A minibinder and its mutants against myosin light chain alkali

The starting design is a 67-residue minibinder that lays two helices against a mostly helical surface of its target, myosin light chain alkali.

Target sequence: MADLSARDIERANFVFSIYDFEGNGTVDAVNLGDMLRALNLNPTLATVEKLGGTKKKNEKKLKVDEFLPIFSQVKKEKEQGTFEDFLECLKLYDKEENGKMMAAELSHTLLSLGERLSDAETEEVLKDCMDQEDDDGFIPYEPFLKKMMA

Starting design: PEFNLDVETEEEIRELMRDIVEYNRILDKAIEELKKSGSSQVARLEALREEFKEQLAELMSRYKRLN

Co-folded model of the target and the binder:
Amino acid sequence: MADLSARDIERANFVFSIYDFEGNGTVDAVNLGDMLRALNLNPTLATVEKLGGTKKKNEKKLKVDEFLPIFSQVKKEKEQGTFEDFLECLKLYDKEENGKMMAAELSHTLLSLGERLSDAETEEVLKDCMDQEDDDGFIPYEPFLKKMMA
Amino acid sequence: PEFNLDVETEEEIRELMRDIVEYNRILDKAIEELKKSGSSQVARLEALREEFKEQLAELMSRYKRLN
């Protein structure tokens, strides 16, 4: 709940209203996966089932105050997976296994991934990278990645 | 959601247009999935989507007139 922006909450409420077919403030838990996918998330069937999704209609209903925490949890898990993927890529450049890499290598890696970033995002990231490097040209890449993905 | 089209500034109009476009994308995804299951709700959601398109068209027309 505390991790959802006002915009996230508005969109979750809209999705909830789409699936509130009876107009009574509840949705059928069988629709939980589809609701999350409409919010541009991609949970596994196992995750949906763990968080309260059902396989058959009319087994369980969810209120919005039950749905919002589920949305927040799946959103957080998606963000953590994406962060871990980037972190593993950056670790390939950390040959000393000390949590640091050359800022030039970080910049090169980000330019190679630049097809996913806007020009403004790429410029901001490069500026932050230069501001964080030490006297030897090294930067702690995990704190940088956390800032970039915030 | 019910959009309040009673906005006056260019920035307010642009922000509202952006919101309506995003809600239409959510609605499109829900319609796609509900069609697969043969849901009786599809017609209602398609009507809502058309309503949002009409509101967007009105805002686009107003936005152009401010320029």

The middle of the interface is hydrophobic. Binder residues P1, Y23, I26, L48 and F52 gather around target F14, while L27, A30 and L45 cover target I18, whose backbone takes a hydrogen bond from binder R44. Binder A30 and L34 meet target Y19, and binder L34 and Q41 meet target F21. Charged residues flank this patch. At one end, D19 and E22 of the binder's first helix form salt bridges with target R7 and R11, respectively. Farther along, binder K29 lies against target R37 and A38, and binder E33 sits beside target D34.

All structures and binding outcomes here are predictions, with no experimental measurements behind them. Each mutant is made from, and compared with, the best design so far, called the reference.

Against the target, the D28E mutant is predicted to perform worse than the reference. Binder D28, on the first helix, has no consistent partner on the target, yet with the longer glutamate the binder cannot be placed reliably. The contacts do not explain the loss, and D28 stays.

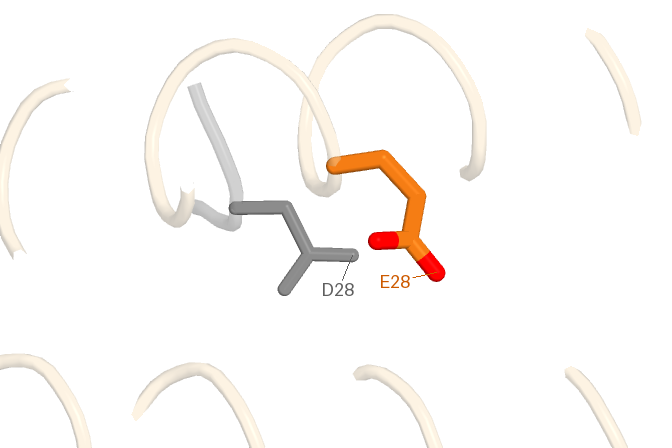
Binder mutation D28E, with the old side chain gray and the new one orange; target residues, blue in close-ups, are too distant to be drawn here. Here and below, any dashes link polar atoms that lie close in one sampled model; the text counts only contacts that most of the models share.

With L27M, modelled binding holds steady. Leucine at this first-helix position rests on target I18, whereas methionine lies against target F14. One hydrophobic contact seems to stand in for another, and the reference keeps its leucine.

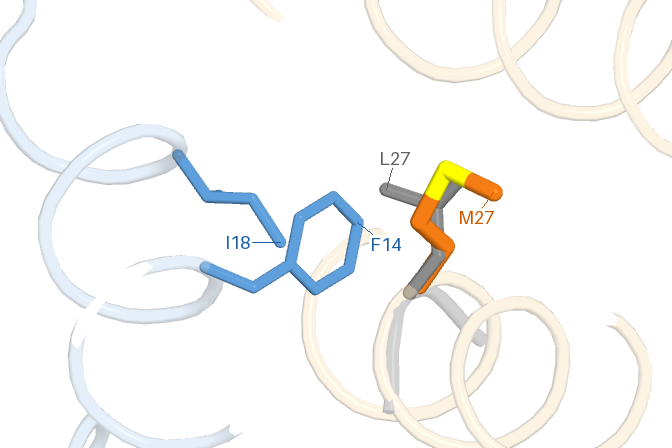
Binder mutation L27M beside target F14 and I18.

Carrying F52I, the design is expected to bind more weakly than the reference. Binder F52 reaches from the second helix to target F14, and with isoleucine no dependable bound arrangement emerges. A shorter, branched side chain may fill the space of an aromatic ring poorly. The mutation is dropped.

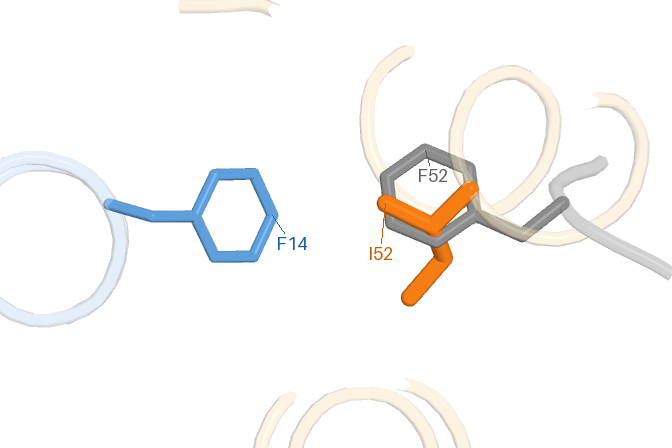
Binder mutation F52I beside target F14.

The K29R mutant is predicted to outperform the reference. Where the lysine simply lies along target R37 and A38, the arginine hydrogen-bonds to the backbone of A38 and touches both A38 and N40. The target helix gives way to a loop here, and the exposed carbonyls typical of a helix end suit a guanidinium group. That plausibly outweighs two losses at target I18, its contact with binder L27 and its hydrogen bond from binder R44. This mutant becomes the reference.

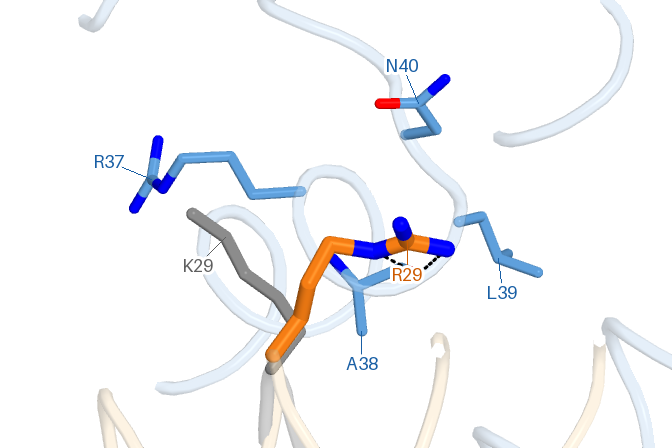
Binder mutation K29R with target R37, A38, L39 and N40.

With R29E, computed binding drops sharply. Glutamate cannot donate arginine's hydrogen bond to the target A38 backbone, and its charge is probably unwelcome near the carbonyls there. The mutant has no reliable placement on the target, so R29 remains.

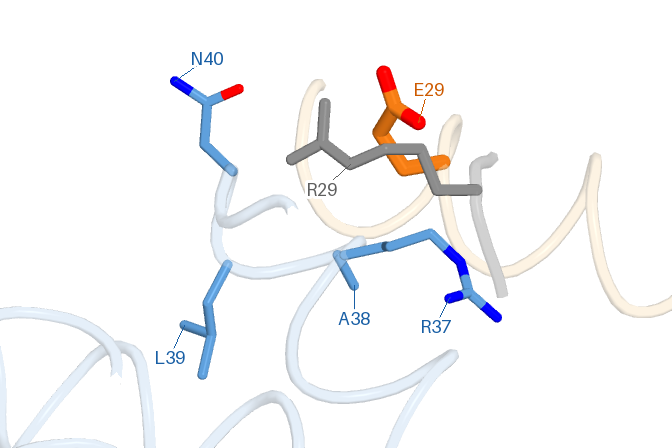
Binder mutation R29E with target R37, A38, L39 and N40.

Carrying L27Y, the binder is expected to be much weaker than the reference. In the current reference, binder L27 leans on target F14; with tyrosine, the bound geometry is uncertain. Since methionine is tolerated in the starting design, the site may accept a flexible nonpolar chain but lack room for a rigid ring with a hydroxyl. Leucine is kept.

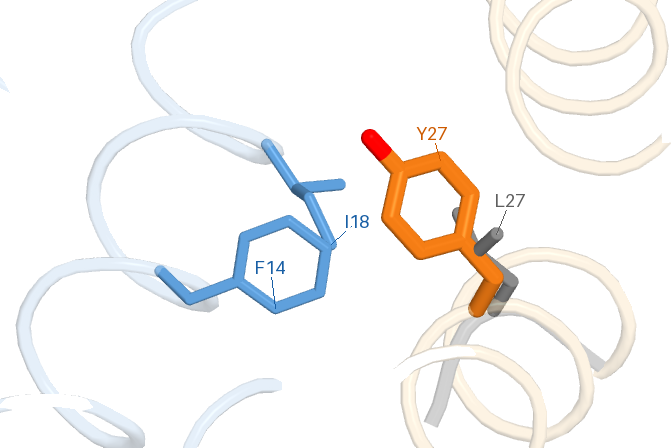
Binder mutation L27Y near target F14 and I18.

Against the target, I26L/L34M performs far worse than the reference in the prediction. Both positions are on the binder's first helix, where I26 fits against target R11 and F14, and L34 against target Y19. The replacements are still hydrophobic, yet no convincing complex results, which suggests that shape matters. Neither mutation can be blamed individually, and neither is kept.

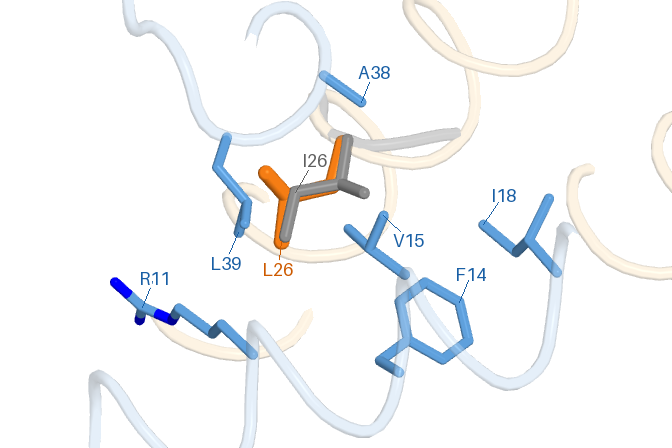
Binder mutation I26L, with the mutant laid onto the earlier design's pose, among target R11, F14, V15, I18, A38 and L39.

With F52Y, predicted binding rises. Phenylalanine sits against target F14, whereas tyrosine only grazes it, so direct contact does not account for the gain. Taken with the isoleucine result, this suggests that the position favors an aromatic ring, though what the hydroxyl adds is unclear. The reference now carries K29R/F52Y.

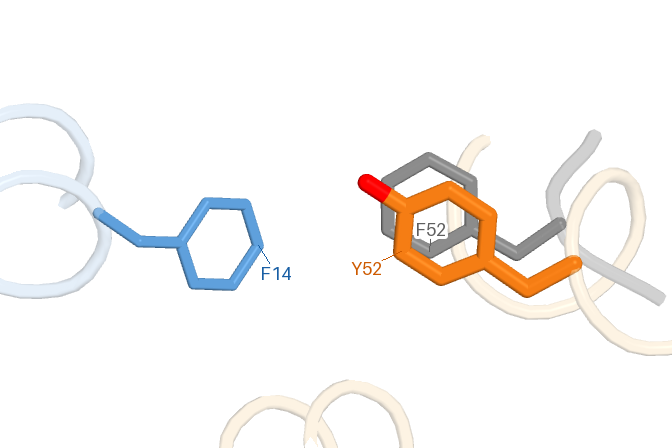
Binder mutation F52Y beside target F14.

Carrying S39L, the design is expected to bind much more weakly than the reference. Serine, in the loop between the binder's helices, just brushes target F21. Leucine makes fuller contact with that ring, but the binder shifts on the target, so the local gain may come at the expense of the overall fit. S39 stays.

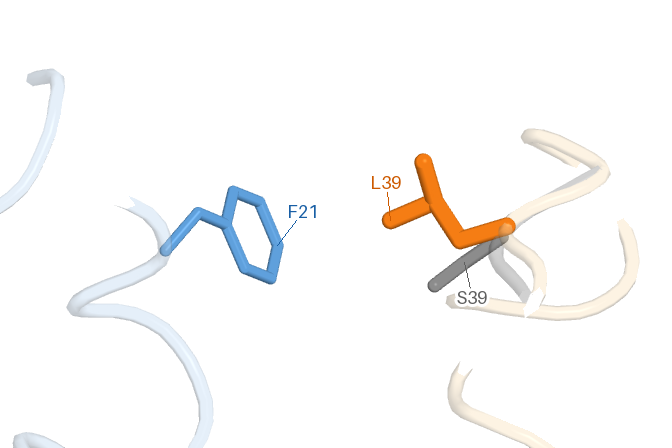
Binder mutation S39L near target F21, with the old binder laid onto the new pose.

The Y23Q mutant fares far worse than the reference in the computed comparison. Binder Y23 spans target R11 and F14, a natural setting for a ring that can lie against both an arginine and another aromatic. Glutamine lacks that broad face, which may be why the mutant finds no well-defined position. The tyrosine is retained.

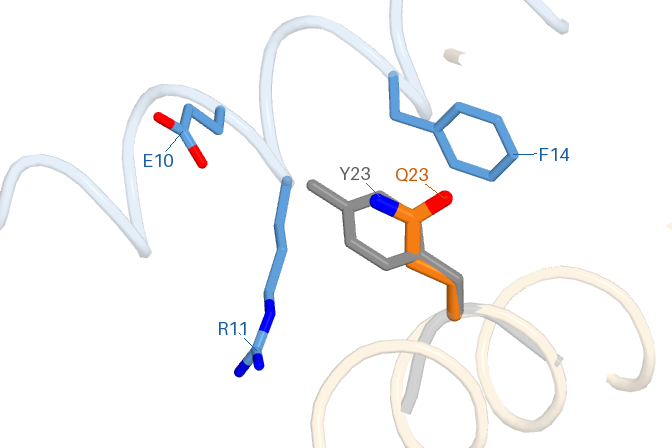
Binder mutation Y23Q, with the mutant laid onto the earlier design's pose, near target E10, R11 and F14.

With R29K, modelled binding falls steeply. Lysine returns to lying along target R37 and A38, giving up the backbone hydrogen bond and the contact with N40. Binder E22 gains salt bridges to target R7 and R11, but these evidently do not compensate. Positive charge alone seems insufficient at position 29, and the reference keeps arginine.

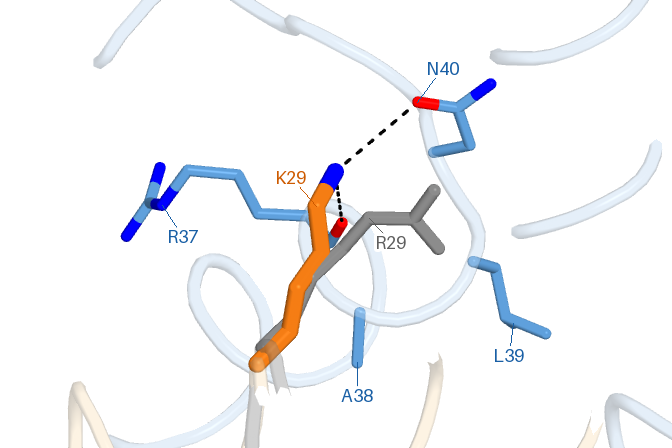
Binder mutation R29K with target R37, A38, L39 and N40.

Carrying A30F, the binder is predicted to be far weaker than the reference. The methyl group of binder A30 tucks against target I18. A phenyl ring probably cannot fit so close an approach without pushing the helices apart, and the mutant cannot be placed with any confidence. Alanine stays.

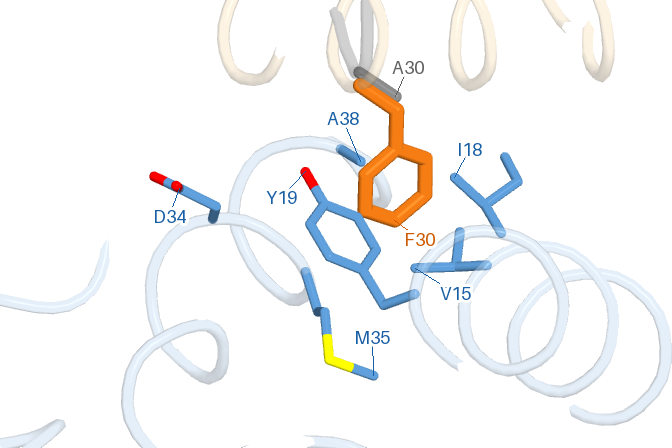
Binder mutation A30F, with the mutant laid onto the earlier design's pose, among target V15, I18, Y19, D34, M35 and A38.

Against the target, E33D is predicted to perform on par with the reference. Aspartate, like glutamate, touches target D34 and holds a negative charge close to it. Shortening the side chain appears to leave that pairing much as it was, and the reference is unchanged.

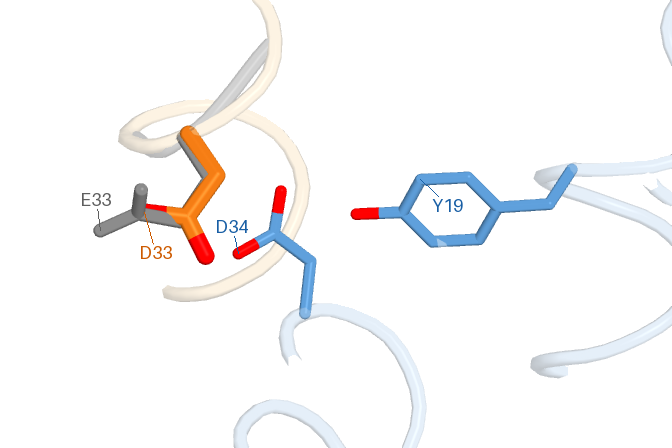
Binder mutation E33D near target Y19 and D34.

With D19W, computed binding drops. In the reference, binder D19 forms salt bridges with both target R7 and R11. Tryptophan instead lies against target R7 and E10, and the binder moves. Binder I26, L27 and A30 pick up contacts with target V15, I18 and Y19, respectively, while binder Y23 loses target R11. The added packing apparently does not repay the lost charge pairing, and the mutation is set aside.

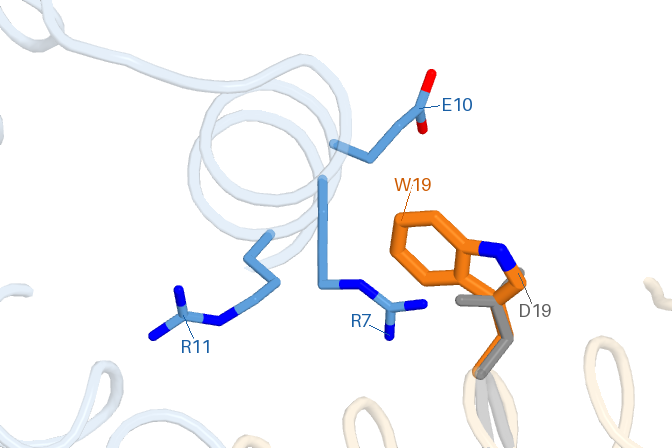
Binder mutation D19W near target R7, E10 and R11, with the old binder laid onto the new pose.

Carrying R29E, this time alongside Y52, the binder is expected to be much weaker than the reference. Arginine's hold on target A38 and N40 is gone, and glutamate finds no lasting partner. Binder D19 also loses its salt bridge to target R11, and binder E33 comes away from target D34, suggesting that R29 helps seat the whole first helix. Arginine is again retained.

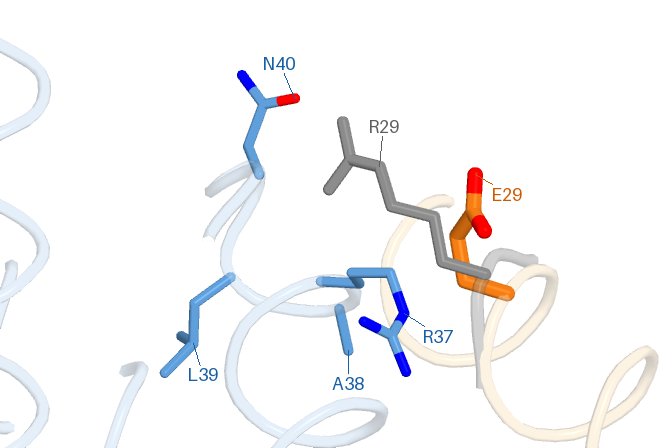
Binder mutation R29E beside target R37, A38, L39 and N40.

Against the target, D19E/E33K is predicted to perform far better than the reference. Binder E19 keeps the salt bridges to target R7 and R11, although it comes near the like charge of target E10. Binder K33 still touches target D34, but the acid-to-acid pairing is gone. Relief of that repulsion is a plausible explanation, even though no salt bridge is seen there. Neither mutation is tested alone, so the credit belongs to the pair, and both are carried forward.

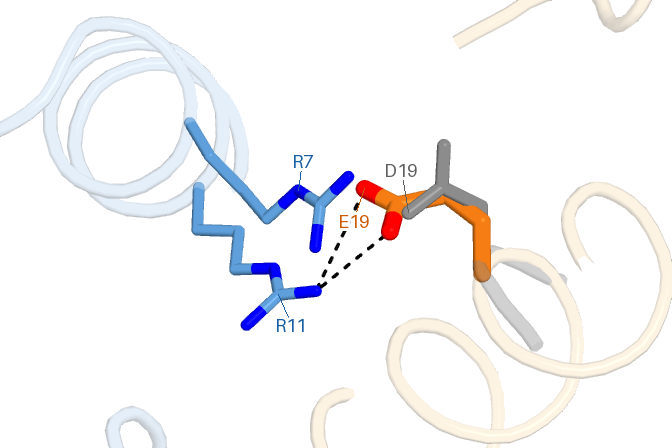
Binder mutation D19E with target R7 and R11.

The best design of the series is therefore D19E/K29R/E33K/F52Y. Its predicted binding is far better than that of the starting design, and its interface is modelled with confidence.

Final design: PEFNLDVETEEEIRELMREIVEYNRILDRAIEKLKKSGSSQVARLEALREEYKEQLAELMSRYKRLN

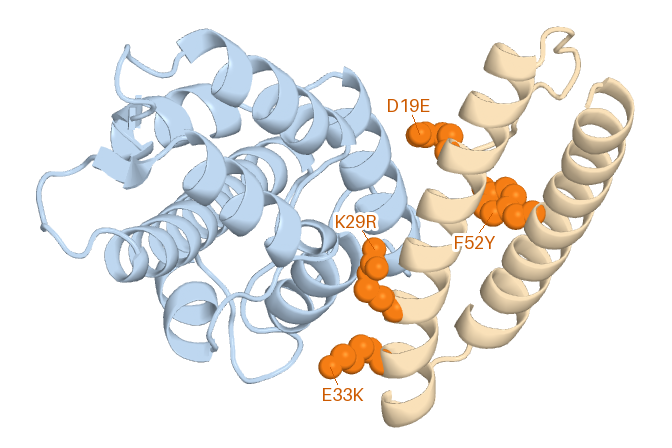
The whole final complex, with the target pale blue, the binder pale orange and the side chains that differ from the start as orange spheres.

For this target, the predictions favor a closely fitted hydrophobic face over F14, I18 and Y19. On the binder, that means an aromatic ring at 23, leucine or methionine at 27 and a small residue at 30, with I26 and L34 best left as a pair. Binder P1, Q41, L45 and L48 also line the interface, though their preferences are untested. At binder position 52, tyrosine ranks above phenylalanine and phenylalanine above isoleucine, even though the tyrosine makes little direct contact.

Around that face, the predictions favor arginine at binder position 29, which in the final design hydrogen-bonds to the backbone of target R37 and A38. They also favor an acid at 19 to meet target R7 and R11, with the best result coming from glutamate there together with lysine at 33, opposite target D34. They argue against lysine or glutamate at binder position 29, glutamine at 23, large rings at 19, 27 or 30, and leucine at loop position 39. Glutamate at 28 is also disfavored, for reasons the contacts do not reveal.